# Varying an antibody Fv against ThiS

The target is the sulfur carrier protein ThiS from the PVC group.

Target sequence: MTRKGMDEMKLTVNGEEHDHQGDGSIDALLEELGAKKEHTALMLNGTVIPSEDWNATTLKENDEIEMLVFVGGG

Starting Fv, with heavy (HC) and light (LC) chains each numbered sequentially: VH: QVQLVQSGAEVKKPGSSVKVSCKASGYTFTDSDIHWVRQAPGQGLEWMGIIDASDGKAYYNQRFKGRVTITADESTSTAYMELSSLRSEDTAVYYCARWSYETTSLDYWGQGTLVTVSS VL: DIVMTQTPLSLSVTPGQPASISCRSSQSIPEIVGMILLHWYLQKPGQSPQLLIYKASNRFSGVPDRFSGSGSGTDFTLKISRVEAEDVGVYYCMQTESAPYTFGQGTKLEIK

The two are predicted to dock like this:
Amino acid sequence: MTRKGMDEMKLTVNGEEHDHQGDGSIDALLEELGAKKEHTALMLNGTVIPSEDWNATTLKENDEIEMLVFVGGG
Amino acid sequence: QVQLVQSGAEVKKPGSSVKVSCKASGYTFTDSDIHWVRQAPGQGLEWMGIIDASDGKAYYNQRFKGRVTITADESTSTAYMELSSLRSEDTAVYYCARWSYETTSLDYWGQGTLVTVSS
Amino acid sequence: DIVMTQTPLSLSVTPGQPASISCRSSQSIPEIVGMILLHWYLQKPGQSPQLLIYKASNRFSGVPDRFSGSGSGTDFTLKISRVEAEDVGVYYCMQTESAPYTFGQGTKLEIK
């Protein structure tokens, strides 16, 4: 579901292209991918982003994301 | 100090069920998952499944699908594993273990519960 | 399922000598999000397993520095620089990369 007022952006998630439809937050990305926040480890452009910093992080065009969802996370 | 204390040993007949308890202390129960692992006599370790204590959802190794039920009671900080339709090859020590997101592994284990299935 | 294969299955060591245990996975266990999800446990006689090494090379709290882990991809090694009597037991590798989580078949360490 596309949020009003946001441009689509291309991301790379685990080496595959992803067209992000949300507001560019990590929370919106996880929702799009069906991942539980509590069970997700995430690295943005080679830097691990702790979950307490996700709200302060804004994704941009061509960002590279690695993520791992542990058992129970979706 | 993290501690997982399990219920005592059980002797069961084939076809019956067993329910093993695992009481957690020394940490916030809903912050971690509880995993169950068994070990047949003289054998290695076999992962059975998990309970996410925060939402009560369980996930199982397909080898046990249909026979294992894992639950948790937040009010008593206790996880349970129930194995039904017992067979002699289910004779094993059953362990609960705590998931740690810091180590991404099972950092603390219960003392084990021997379940013997015999005619 | 990722199959974990340990060698040797049994090891007899003179006190003070080094020991080395290999663990090979049927699939690559890559470094993802800065982590290699391969761990080592020791089960001493009559006891529950205890975590020794997590994420391939990190010693868990209280583990002596004579224990070290290394490896990547499909090939992982646990080393004990100087074996002591308290090190007797069965060593297991474990992957938490992909469910079902799986253990190696174990390596029994004895003192000769």

All structures and binding changes here come from a structure prediction model, and none is measured.

## 1. HC Asp55Thr

In the presence of HC Asp55Thr, predicted binding appears diminished. In the starting design, our first baseline, this CDR-H2 aspartate forms a salt bridge with target Lys36. Threonine lacks the charge, which may be why the model cannot place the candidate reliably.

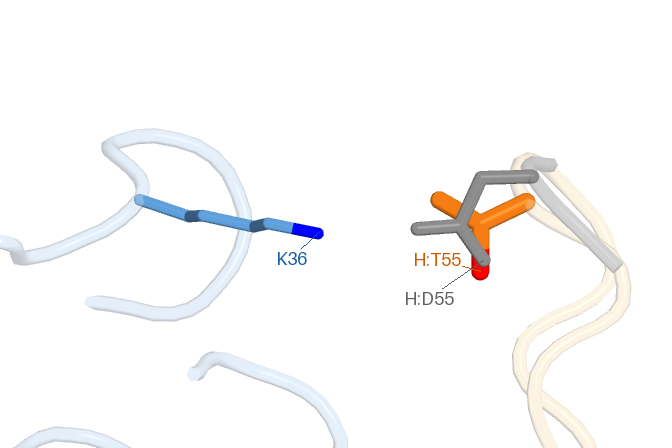
HC Asp55Thr beside target Lys36, with the old side chain gray, the new one orange and the target blue. Each close-up shows one of several predicted models, with close polar atoms joined by dashes; the discussion ignores those that don't recur across predictions.

## 2. HC Lys57Glu, LC Val33Leu, LC Ala99Thr

This variant is predicted to be less able to bind. LC Val33, in CDR-L1, rests against target strand residues Ala41, Leu42, Met43, Glu66 and Met67. HC Lys57 has no stable partner, and LC Ala99 only grazes target Val71. Leucine might fit the strands poorly, but the pose is uncertain and no substitution is isolated.

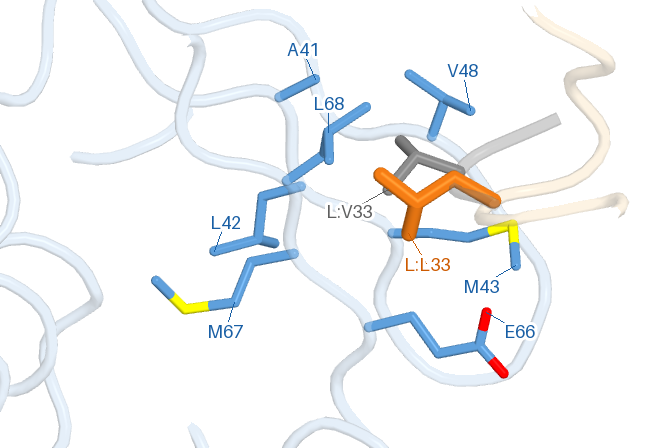
LC Val33Leu among target Ala41, Leu42, Met43, Glu66 and Met67.

## 3. HC Asp33Glu, HC Asp52Ser, LC Tyr101Trp

Computed binding strength for this candidate seems lower than for the baseline. Serine cannot keep the salt bridge from HC Asp52 to target Lys36. LC Tyr101, which hydrogen-bonds to the backbone of target Val71, and the lightly engaged HC Asp33 also change. Without a dependable pose, the cause stays open.

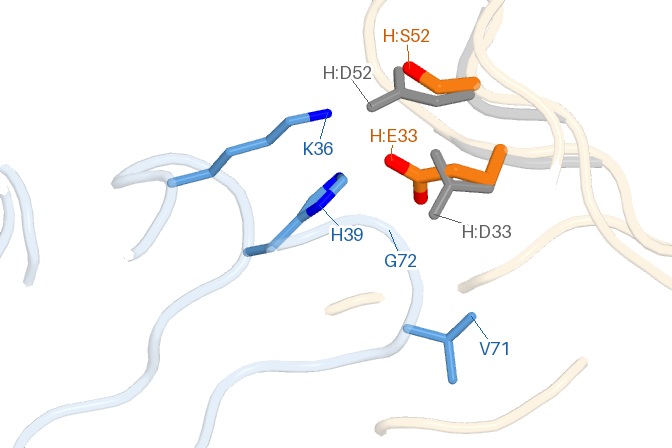
HC Asp52Ser and Asp33Glu, laid onto the baseline pose, near target Lys36, His39 and Val71.

## 4. LC Tyr101Arg

Swapped into the baseline, LC Tyr101Arg impairs modelled binding. The CDR-L3 tyrosine offers target Val71 both a packing surface and a hydrogen bond. Flexible, charged arginine probably suits that nonpolar neighbor less, though its placement is unresolved.

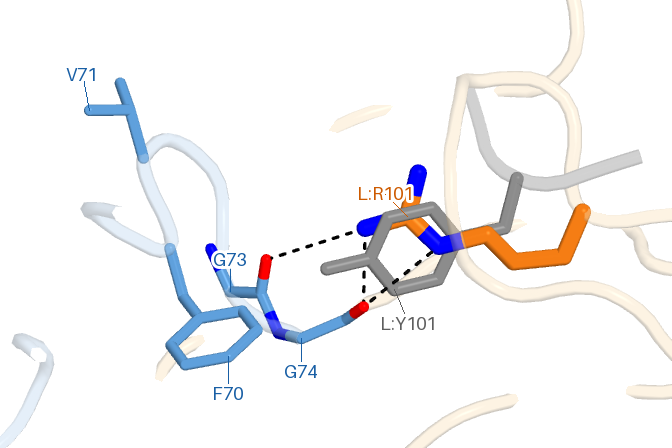
LC Tyr101Arg beside target Phe70 and Val71.

## 5. HC Tyr101Met

Given HC Tyr101Met, the model expects improved binding. This CDR-H3 position still lies against target His39 and Phe70, but gives up its hydrogen bond to the histidine. Methionine may adapt better to those rings.

Elsewhere, HC Asp33 replaces HC Asp52 in hydrogen-bonding to target His39, and LC Met35 reaches target Phe70. LC Leu37 leaves target Leu68, and LC Tyr101 loses its hydrogen bond. This candidate becomes the baseline.

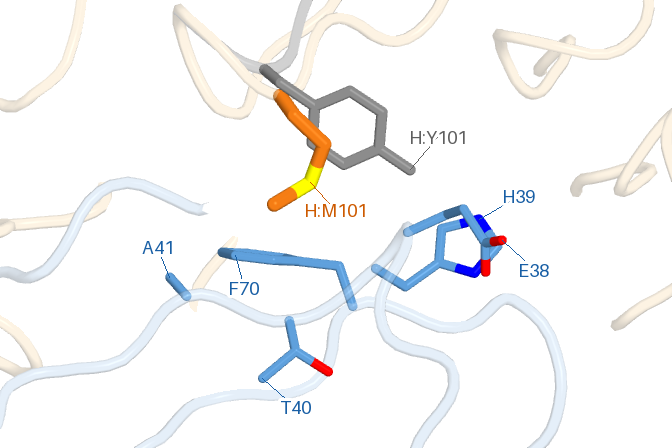
HC Tyr101Met with target His39, Ala41 and Phe70.

## 6. HC Asp33Leu

With HC Asp33Leu present, predicted binding appears diminished. Leucine in CDR-H1 touches target His39, Phe70 and Val71, but cannot hydrogen-bond to the histidine as aspartate does. HC Asp52 regains its own bond there, while LC Met35 leaves target Phe70. A polar partner at HC position 33 seems more useful than added packing.

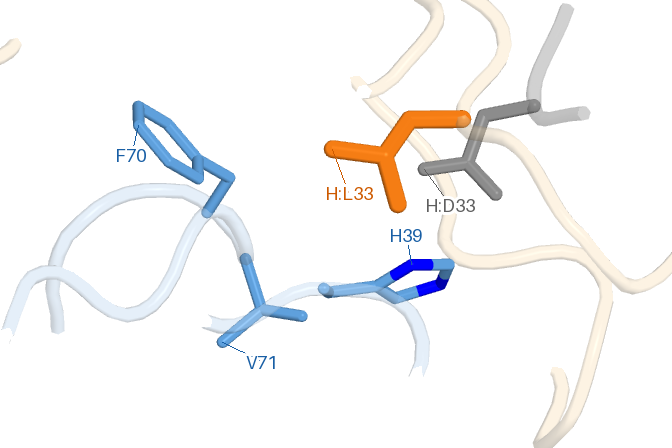
HC Asp33Leu near target His39, Phe70 and Val71.

## 7. HC Ile50Trp

The HC Ile50Trp variant is expected to be less able to bind. In the baseline, this CDR-H2 isoleucine just brushes target Gly72, whereas tryptophan spreads over target His39, Val71, Gly72 and Gly74. The contacts do not explain the decline, and a wider footprint is no guarantee of improvement.

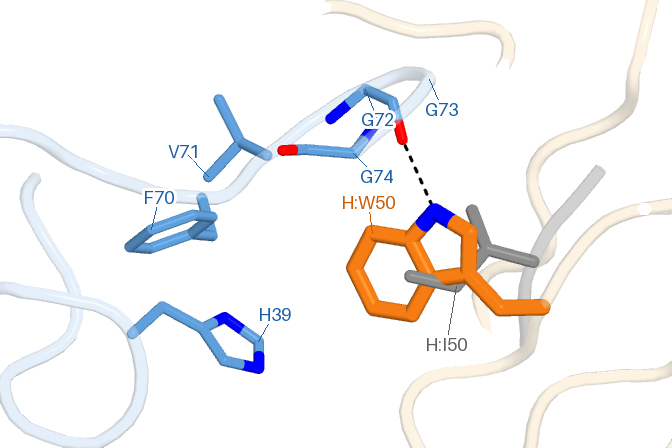
HC Ile50Trp with target His39 and Phe70 through Gly74.

## 8. HC Asp52Glu, HC Tyr59His, LC Tyr101Leu

Predicted binding strength for this candidate is far lower than for the baseline. Beforehand, HC Asp52 pairs with target Lys36, HC Tyr59 covers target Gly72, and LC Tyr101 skims target Phe70. Afterward no trustworthy arrangement emerges, although glutamate preserves the charge. The individual effects cannot be separated.

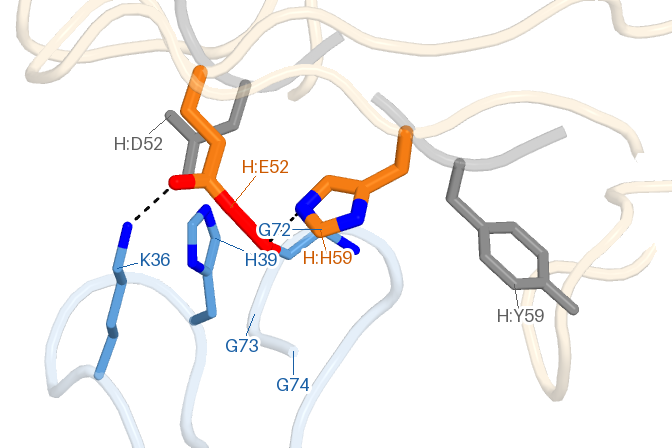
HC Asp52Glu and Tyr59His near target Lys36, His39 and Gly72.

## 9. LC Gly34Arg

Introduced into the baseline, LC Gly34Arg boosts computed binding. Glycine hardly reaches target Met43, whereas arginine lies along target Met43 and Val48 and hydrogen-bonds to the backbone of Gly46. Its nonpolar stem and polar tip plausibly extend the grip of CDR-L1. LC Leu37 also returns to target Leu68, and LC Tyr101 recovers its hydrogen bond. The substitution is carried forward.

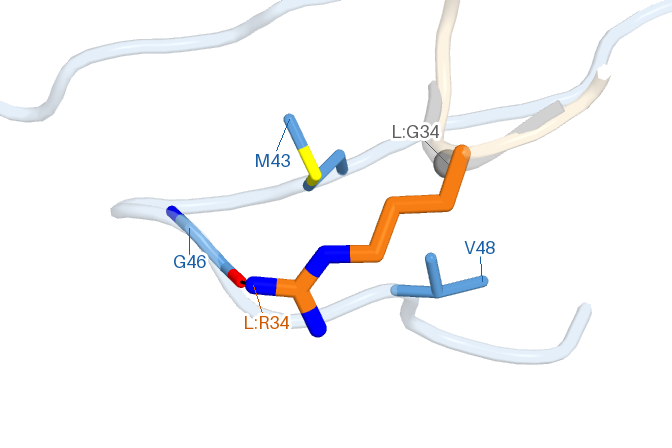
LC Gly34Arg beside target Met43, Gly46 and Val48.

## 10. HC Thr104Lys, LC Ile32Phe, LC Leu37Phe

Given these substitutions, the model expects greatly diminished binding. In the baseline, HC Thr104 meets target Phe70, LC Ile32 meets target Glu66, and LC Leu37 spans target Leu68 and Phe70. Every replacement is larger, so crowding is plausible, but there is no reliable structure to confirm it.

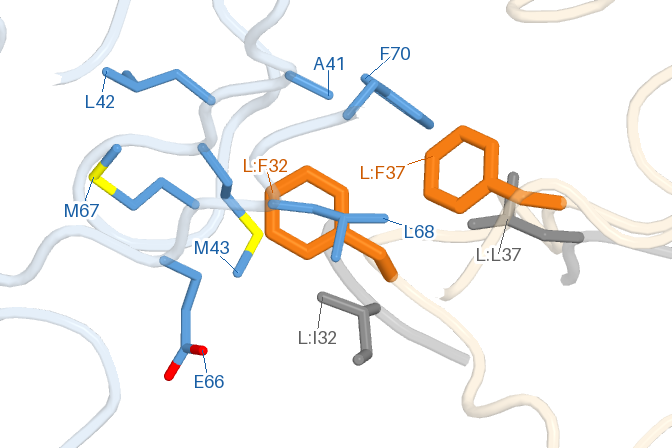
LC Ile32Phe and Leu37Phe near target Met43, Glu66, Leu68 and Phe70.

## 11. HC Asp52His

In the presence of HC Asp52His, modelled binding appears weaker. Histidine stays against target His39 but forfeits the salt bridge to target Lys36, and LC Tyr101 loses its hydrogen bond. As in candidate 1, negative charge near the lysine seems valuable.

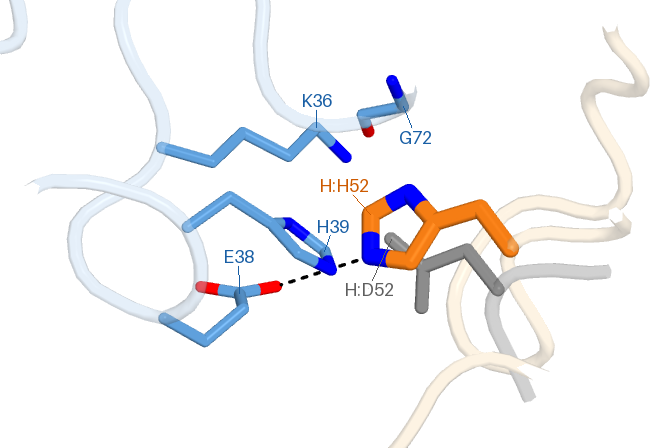
HC Asp52His with target Lys36, Glu38 and His39.

## 12. HC Leu106Phe, LC Arg34Gly, LC Leu37Pro

This combination is predicted to leave the Fv less able to bind. Glycine surrenders the packing and hydrogen bond of LC Arg34, while LC Pro37 keeps target Leu68 but loses Phe70. Neither residue at HC position 106 engages the target consistently. Candidate 9 suggests that removing the arginine contributes.

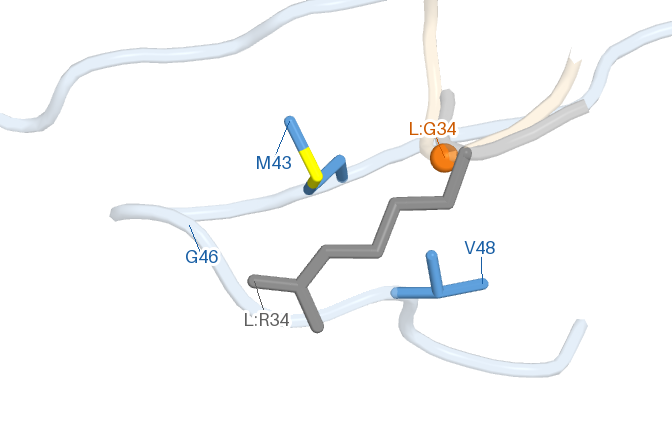
LC Arg34Gly beside target Met43, Gly46 and Val48.

## 13. HC Tyr59Ala

Computed binding strength for HC Tyr59Ala seems about level with the baseline. The CDR-H2 tyrosine covers target Val71 and Gly72, while alanine scarcely reaches the valine. The ring therefore appears to add little despite its contacts. The baseline keeps tyrosine.

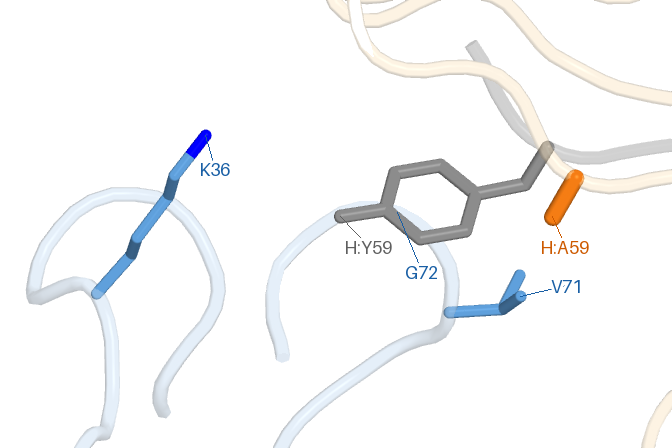
HC Tyr59Ala near target Lys36, Val71 and Gly72.

## 14. HC Asp33Arg, HC Asp55Met, LC Ile32Val

Swapped into the baseline, these substitutions severely impair predicted binding. They replace the aspartates that hydrogen-bond to target His39 and pair with target Lys36, and shorten the side chain against target Glu66. A less acidic heavy chain may be responsible, but the effects are entangled and the pose is doubtful.

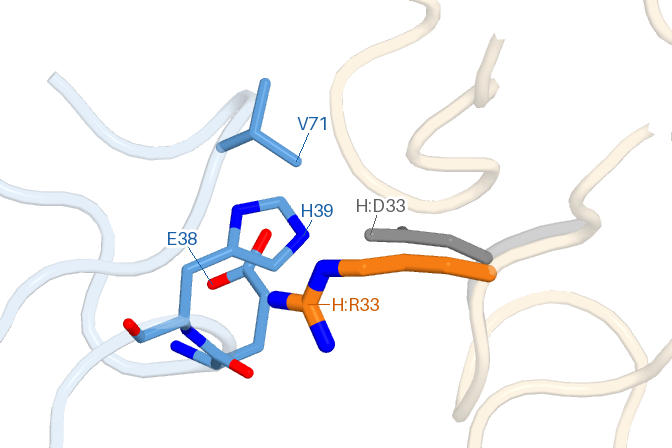
HC Asp33Arg, laid onto the baseline pose, near target Glu38, His39 and Val71.

## 15. HC Ile50Val, HC Tyr59Phe, LC Leu37Val

Given this set, the model expects improved binding. Each side chain shrinks yet keeps its target partners: Val71 for HC Val50, Val71 and Gly72 for HC Phe59, and Leu68 and Phe70 for LC Val37. LC Ile32 parts from target Glu66. These contacts do not account for the gain, and the whole set enters the baseline.

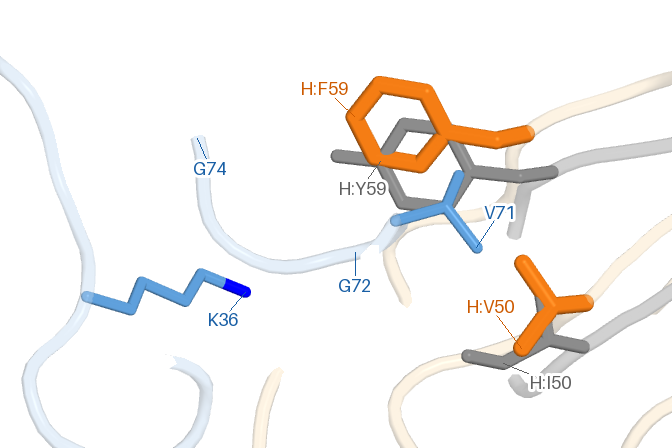
HC Tyr59Phe and Ile50Val beside target Val71 and Gly72.

## 16. HC Lys57Glu, HC Phe59Tyr, LC Glu97Ile

In the presence of these substitutions, predicted binding appears enhanced. HC Glu57 forms a salt bridge with target Lys36, where the former lysine had no lasting contact. In CDR-L3, LC Ile97 settles against target Leu68, which glutamate only grazed, and LC Ile32 joins it. HC Tyr59 keeps the phenylalanine's contacts.

Both charge pairing and nonpolar packing could help, but neither is isolated, and HC Lys57Glu also occurs in the lower-ranked candidate 2. All three substitutions are carried forward.

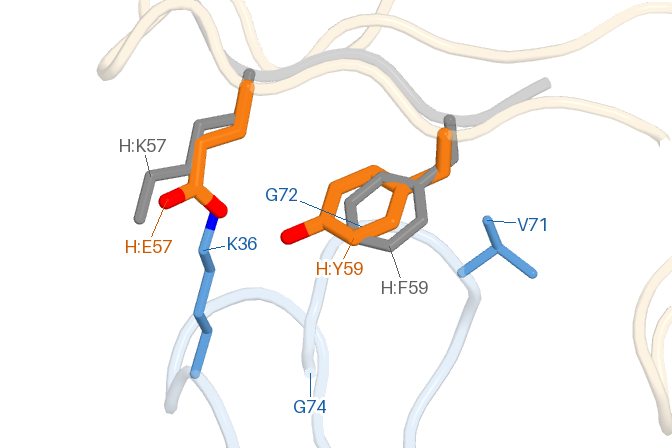
HC Phe59Tyr and Lys57Glu with target Lys36, Val71 and Gly72.

## 17. HC Tyr59Arg, LC Val33Ile, LC Tyr101Val

This variant is predicted to be far less able to bind. HC Arg59 only skims target Val71 through Gly74, losing the tyrosine's packing. LC Ile33 adds target Leu68 but loses the backbone hydrogen bond to target Glu66. LC Val101 still touches target Val71 without hydrogen-bonding to it.

HC Asp33 gains a bond to the backbone of target Gly73, but HC Asp52 approaches the like-charged target Glu38. HC Val50 and LC Val37 lose target Val71 and Leu68, respectively. The damage may well be shared.

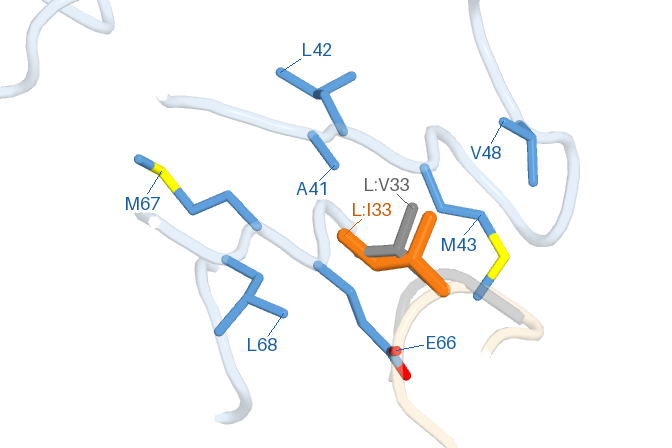
LC Val33Ile among target Ala41, Met43, Val48, Glu66 and Leu68.

## The best design and what ThiS wants

Candidate 16 is the best overall, with predicted binding far better than the start. It carries HC Ile50Val, Lys57Glu and Tyr101Met, together with LC Gly34Arg, Leu37Val and Glu97Ile, and its interface is modelled confidently.

Final sequence: VH: QVQLVQSGAEVKKPGSSVKVSCKASGYTFTDSDIHWVRQAPGQGLEWMGVIDASDGEAYYNQRFKGRVTITADESTSTAYMELSSLRSEDTAVYYCARWSMETTSLDYWGQGTLVTVSS VL: DIVMTQTPLSLSVTPGQPASISCRSSQSIPEIVRMIVLHWYLQKPGQSPQLLIYKASNRFSGVPDRFSGSGSGTDFTLKISRVEAEDVGVYYCMQTISAPYTFGQGTKLEIK

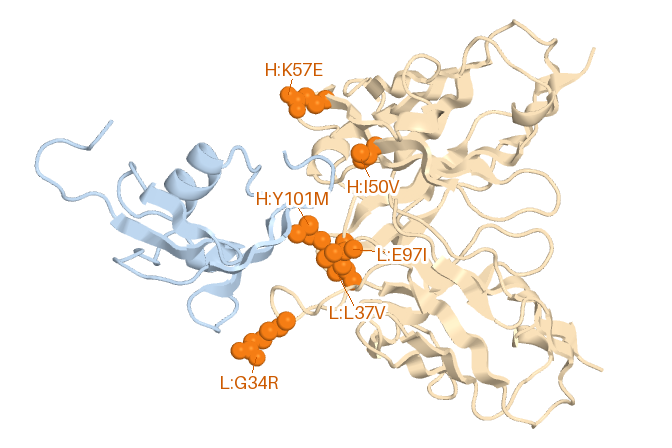
The final complex, with the target pale blue, the binder pale orange and side chains that differ from the start as orange spheres.

The predictions favor an acidic patch facing target Lys36 and His39. HC Asp52, Asp55 and Glu57 pair with the lysine, and HC Asp33 hydrogen-bonds to the histidine. Single substitutions support each aspartate, while the case for the glutamate is less direct.

They also favor nonpolar cover for target Leu68, Phe70 and Val71. HC Trp99, Met101 and Thr104 surround the phenylalanine with LC Met35 and Val37, and methionine outranks tyrosine at HC position 101. LC Ile97 meets the leucine. The valine takes a compact HC Val50 and the ring of LC Tyr101, which also bonds to its backbone, whereas the ring of HC Tyr59 appears dispensable.

Along the target's strands, the preferred arrangement has a small LC Val33 with its backbone bond to target Glu66, and a long LC Arg34 reaching across target Met43 and Val48 to Gly46.

The predictions argue against neutralizing those aspartates, or placing tryptophan at HC position 50 or arginine at LC position 101. More tentatively, since the evidence comes from combined substitutions, they disfavor larger side chains at LC positions 32, 33 and 37.